# Side-chain chemistry at the interface of a minibinder and a DUF4065 protein

A helical surface that mixes aliphatic side chains with amides and charges of both signs poses a double problem: a binder must cover the nonpolar groups while leaving their polar neighbours either paired or hydrated. The site examined here, on a DUF4065 domain-containing protein from an unclassified Flavobacterium, was of this kind.

Target sequence: MENVYAVANEFLELSKNSGKQLTNLQLAKLCYITHGLSLAILNKKAFSEPVEAWKFGPVIPKLYHEFKDFGSNPIDRKATIFDISAFQNKTPEVQDENLKKIILLTWNIYKDVSGPSLVSITHQGNTPWSLTYVPNENKEISDELTLKYYKKFTENLEHELA

Starting minibinder, 93 residues: SEEAKEAIRELRLDRILLRVLRRNLRKKKGPLNKQEKIEGIQIKELLNSLKNLKKEYKKKKGVDGEDKKEILRMADENIKEAKELIEEFDAAN

Every structure, gain, loss and unchanged result below was estimated by computation rather than measured. Each variant was made from the current lead, initially the starting design, and compared with it. At the outset, binder helix 1 supplied most of the contacts and helix 3 the remainder.

## 1. R19H and R22Q

These helix 1 mutations produced no appreciable predicted change and were not retained. Histidine rested against target L161 as R19 had, while Q22 gave up only a glancing contact with that leucine. Packing at position 19 apparently did not require arginine.

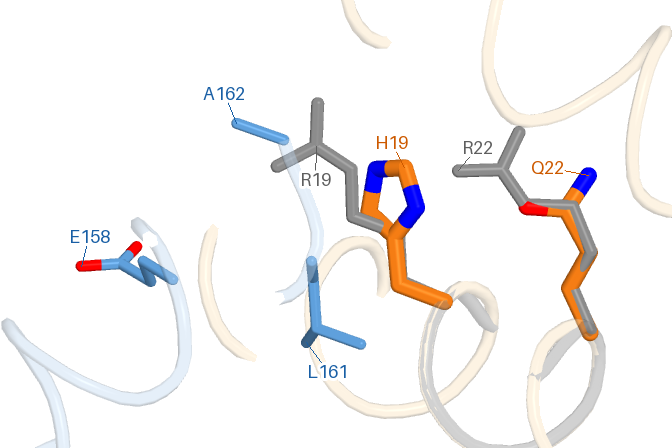
R19H and R22Q near target E158, L161 and A162, with old side chains in gray, new ones in orange and target residues in blue. The close-ups each come from a single predicted structure, whose polar contacts are dashed; some don't hold up in repeat predictions, and the text doesn't count them.

## 2. I8K, E66K and K68R

The prediction for I8K in helix 1 with E66K and K68R in helix 3 was neutral, leaving the current lead in place. None of these positions engaged the target before or after mutation. Among the shifts elsewhere, binder D76 formed a salt bridge with target K101 as binder K83 lost one with target E97.

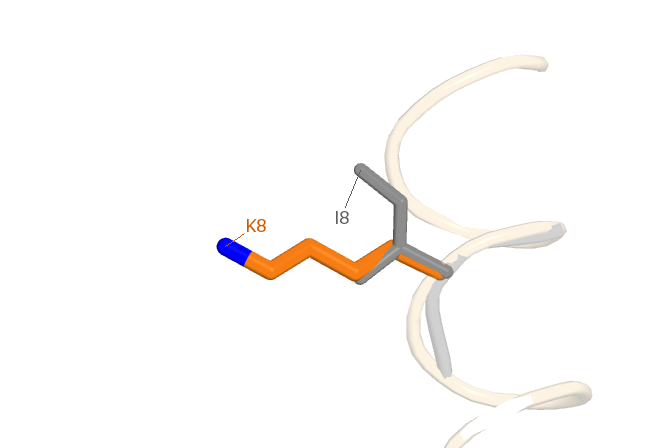
I8K, with no target residue near enough to be drawn.

## 3. R12N, L13Y and F89I

This combination caused a large predicted loss and was discarded. Binder R12 had packed against target E158 and paired with its charge; asparagine did neither. Binder L13 had sat among target I41, L42, K101 and I102, whereas tyrosine left I102 and hydrogen-bonded to target N98. Position 89 remained outside the interface.

Binder R9 and L17 also lost contacts, suggesting that the bulky phenol disturbed the seating of helix 1, although its effect could not be separated from that of the missing salt bridge.

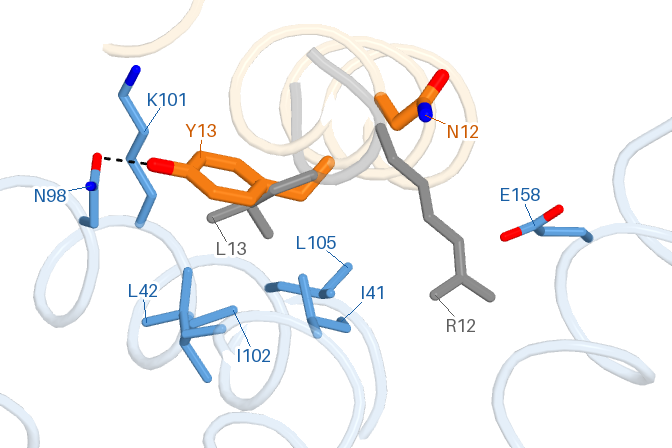
L13Y and R12N with target I41, L42, N98, K101, I102, L105 and E158.

## 4. R9M, E10D and I79V

No predicted gain or loss followed these mutations, and none was kept. Methionine preserved the packing against target L42 but not N43, and the shorter aspartate still hydrogen-bonded to target N98. In helix 3, valine merely grazed target K101, as isoleucine had.

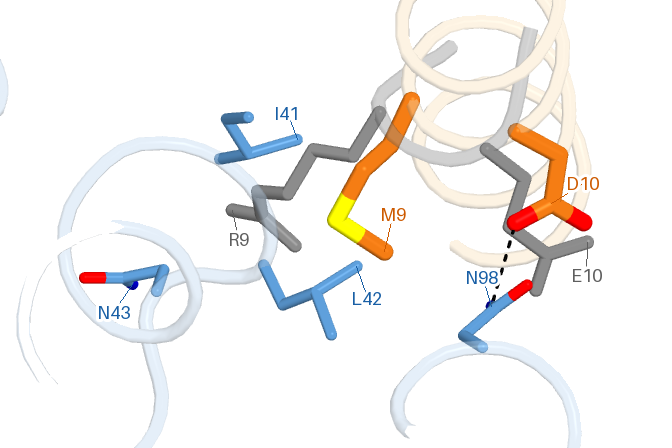
R9M and E10D beside target I41, L42, N43 and N98.

## 5. D14E and L17F

The pair was predicted to be level with the current lead, which stood. Glutamate maintained the salt bridge to target K101. Phenylalanine covered target L104 and L105 as leucine had, exchanging K101 for N108, so position 17 seemed able to accommodate a larger hydrophobic group.

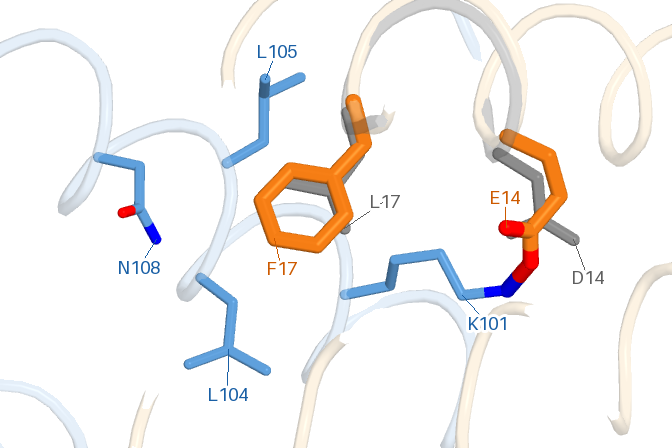
L17F and D14E with target K101, L104, L105 and N108.

## 6. D14E and D90A

This variant left the prediction essentially unchanged and was set aside. Binder E14 again paired with target K101. Near the end of helix 3, D90 had only brushed target L14, L104, W107 and N108, and alanine brushed just the leucines, so little contact was at stake.

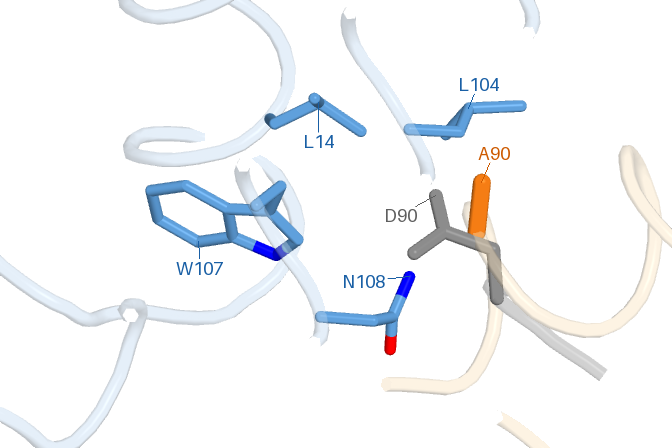
D90A near target L14, L104, W107 and N108.

## 7. R12K, D14A and L21Q

A predicted loss accompanied these mutations, which were dropped. Lysine kept the salt bridge to target E158 without arginine's packing, alanine abolished the bridge to target K101, and glutamine scarcely reached target N108, against which L21 had rested. Removal of the acid at position 14 was a plausible cause, given the tolerance of glutamate there, but any of the three could have contributed.

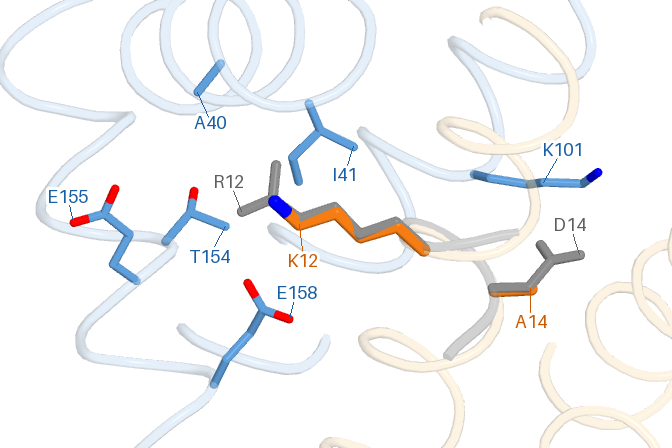
R12K and D14A with target A40, I41, K101, T154, E155 and E158.

## 8. E10D, V20S and I79V

The three mutations were neutral in the prediction and were not carried forward. Binder V20 had contacted target L105, N108, I109 and L161. Serine retained L161 and hydrogen-bonded to N108, perhaps offsetting the lost nonpolar packing. Binder D10 kept the hydrogen bond to target N98, and V79 leaned against target K101.

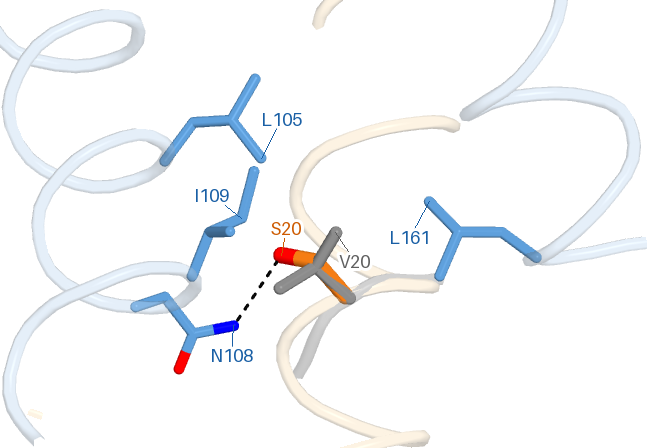
V20S among target L105, N108, I109 and L161.

## 9. E10R, L17K and R22F

These mutations brought a large predicted loss and were rejected. The binder could not be placed reliably on the target, so only the earlier contacts offered an explanation. L17K would put a positive charge against target L104 and L105, next to the like-charged K101, while E10R would remove the carboxylate that had bonded to target N98. Position 22 had been marginal.

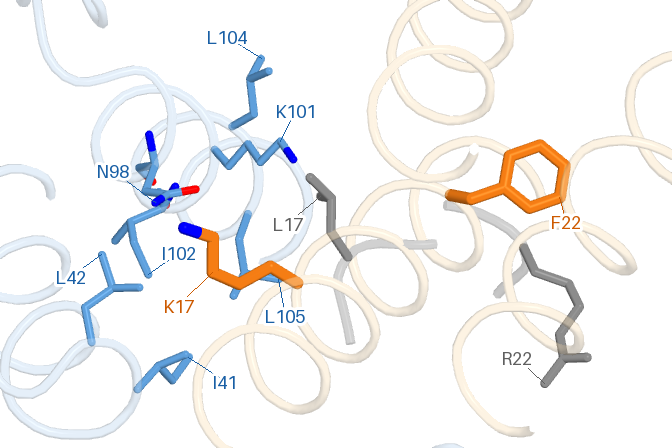
L17K and R22F, with the variant superposed on the earlier design's pose, and target I41, L42, N98, K101, I102, L104 and L105.

## 10. L13I and N24G

The prediction hardly moved with this pair, and the current lead remained. Isoleucine stayed against target I41, K101 and I102, trading L42 for L105, consistent with a site suited to aliphatic side chains. Glycine forfeited the hydrogen bond from binder N24 to the backbone of target N108, which therefore appeared dispensable.

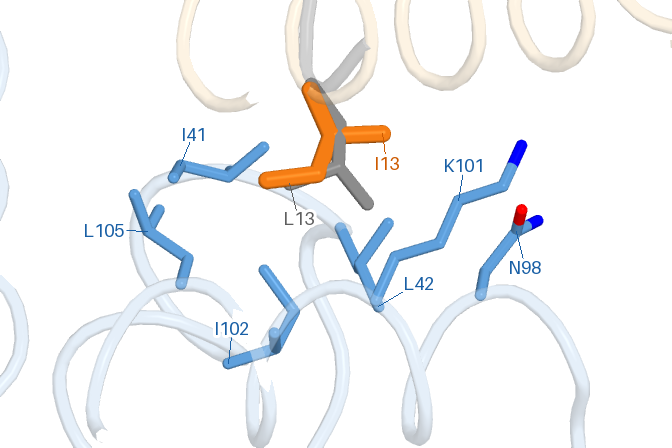
L13I amid target I41, L42, N98, K101, I102 and L105.

## 11. E10Q, R19Y and V20E

This set gave no net predicted change and was not adopted. Glutamine touched target N98 without the former hydrogen bond, and tyrosine spread over target L161 and A162. Glutamate still packed against target L105, N108 and I109, presumably through its methylene groups. Binder L21 and N24 both lost their contacts with target N108.

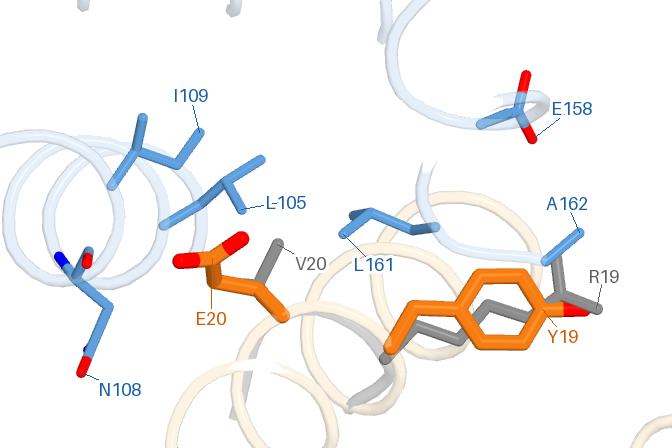
V20E and R19Y with target L105, N108, I109, E158, L161 and A162.

## 12. R9G, D14E and D90V

The predicted effect was again negligible, so the starting design remained the current lead. Glycine surrendered the packing of R9 against target L42 and N43, while E14 preserved the bridge to target K101. Valine made steady contact with target L104, which D90 had only skimmed. Small opposing effects may have cancelled.

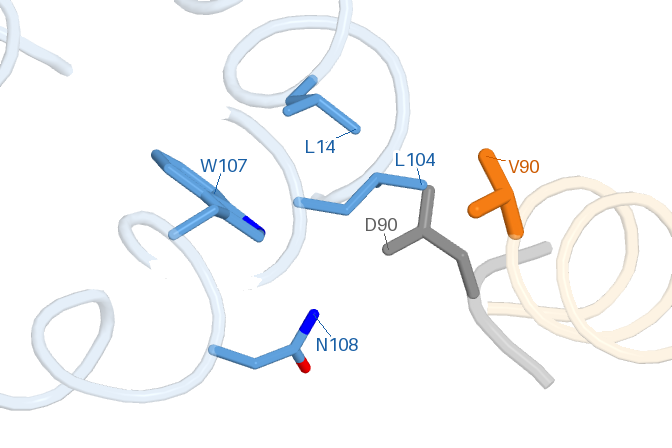
D90V beside target L14, L104, W107 and N108.

## 13. S1G and D90W

Together these mutations yielded a predicted gain, and the variant became the current lead. The binder's first residue stayed clear of the target, but tryptophan at position 90 packed against the target's E10, L14, I103 and L104. Its broad indole ring probably covered nonpolar surface that aspartate, alanine and valine were too small to span, although D90W was not tested alone. Binder I86 also gained contact with target K101, while binder K83 lost its salt bridge to target E97.

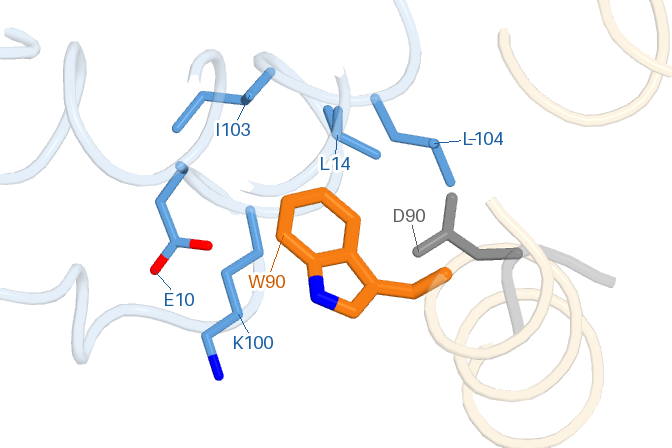
D90W, with the old binder superposed on the new pose, and target E10, L14, K100, I103 and L104.

## 14. E10K, R19Y and R22Y

Relative to the new current lead, this variant showed a predicted loss and was not kept. Lysine touched target N98 without hydrogen bonding, Y19 added a hydrogen bond to target E160, and Y22 made no lasting contact. Binder V20 and R23 both withdrew from target L161, although binder R12 gained hydrogen bonds to target A40 and T154.

Variant 11 had tolerated both R19Y and the absence of the N98 bond. Suspicion thus fell on a positive charge at position 10 or an aromatic ring at position 22, but these had also occurred together in variant 9 and could not be distinguished.

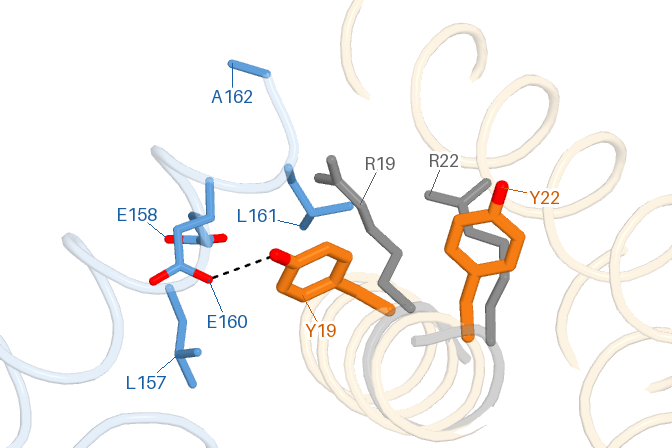
R19Y and R22Y near target L157, E158, E160, L161 and A162.

## 15. I8K, I38K and Q42F

A large predicted gain resulted, and all three mutations entered the current lead. In helix 2, Q42 had made no steady contact, whereas phenylalanine packed against target K101 and L104. Binder K38 came just within reach of target E13 and N17, and K8 remained off the interface, as in the neutral variant 2. Binder N33, K34 and Q35 newly met target S18, N17 and L14, respectively.

The gain probably reflected this recruitment of helix 2 and the adjoining loop. The phenyl ring may have anchored it on leucine and the aliphatic stem of lysine, though a contribution from I38K could not be excluded.

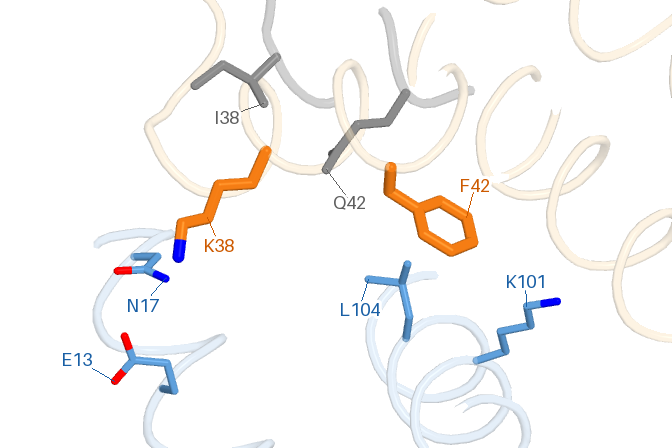
Q42F and I38K, with the old binder superposed on the new pose, and target E13, N17, K101 and L104.

## The final design and the preferences of the site

The best design was variant 15, which carried S1G, I8K, I38K, Q42F and D90W. It showed a large predicted gain over the start, and its interface was modelled with confidence.

Final sequence: GEEAKEAKRELRLDRILLRVLRRNLRKKKGPLNKQEKKEGIFIKELLNSLKNLKKEYKKKKGVDGEDKKEILRMADENIKEAKELIEEFWAAN

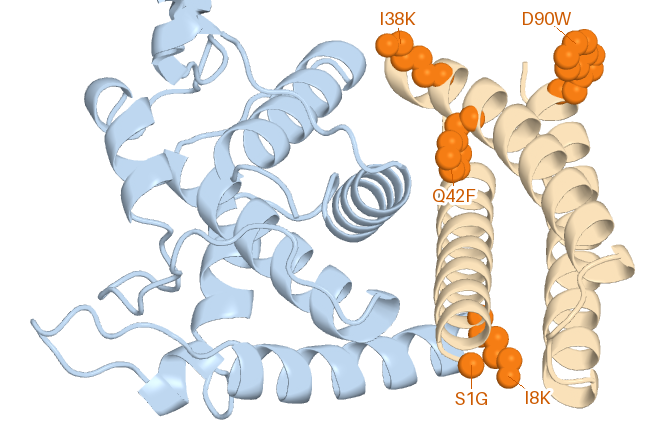
The final complex, with the target in pale blue, the binder in pale orange and side chains that differ from the start as orange spheres.

The predictions favored a nonpolar stripe on binder helix 1, with L13, I16 and L17 covering target I41, L42, I102, L104 and L105. Around it, arginine at binder position 12 paired with target E158, an acid at 14 with target K101, and R23 with target E160. Binder positions 9, 19, 20 and 24 were more permissive.

The predicted gains came with aromatic residues beyond helix 1, tryptophan at 90 and phenylalanine at 42, each meeting target L104 when introduced, although W90 was not among the final model's main contacts. Helix 2 added polar support: the backbones of binder K34 and Q35 bonded to that of target N17, E36 paired with target K111, and E39 bonded to target N108.

The predictions disfavored combinations that placed tyrosine at binder position 13, positive charge at 10 or 17, or an aromatic ring at 22, or that removed the salt bridge at 12 or 14. Since none of these mutations was examined alone, each remained a suspected liability to avoid.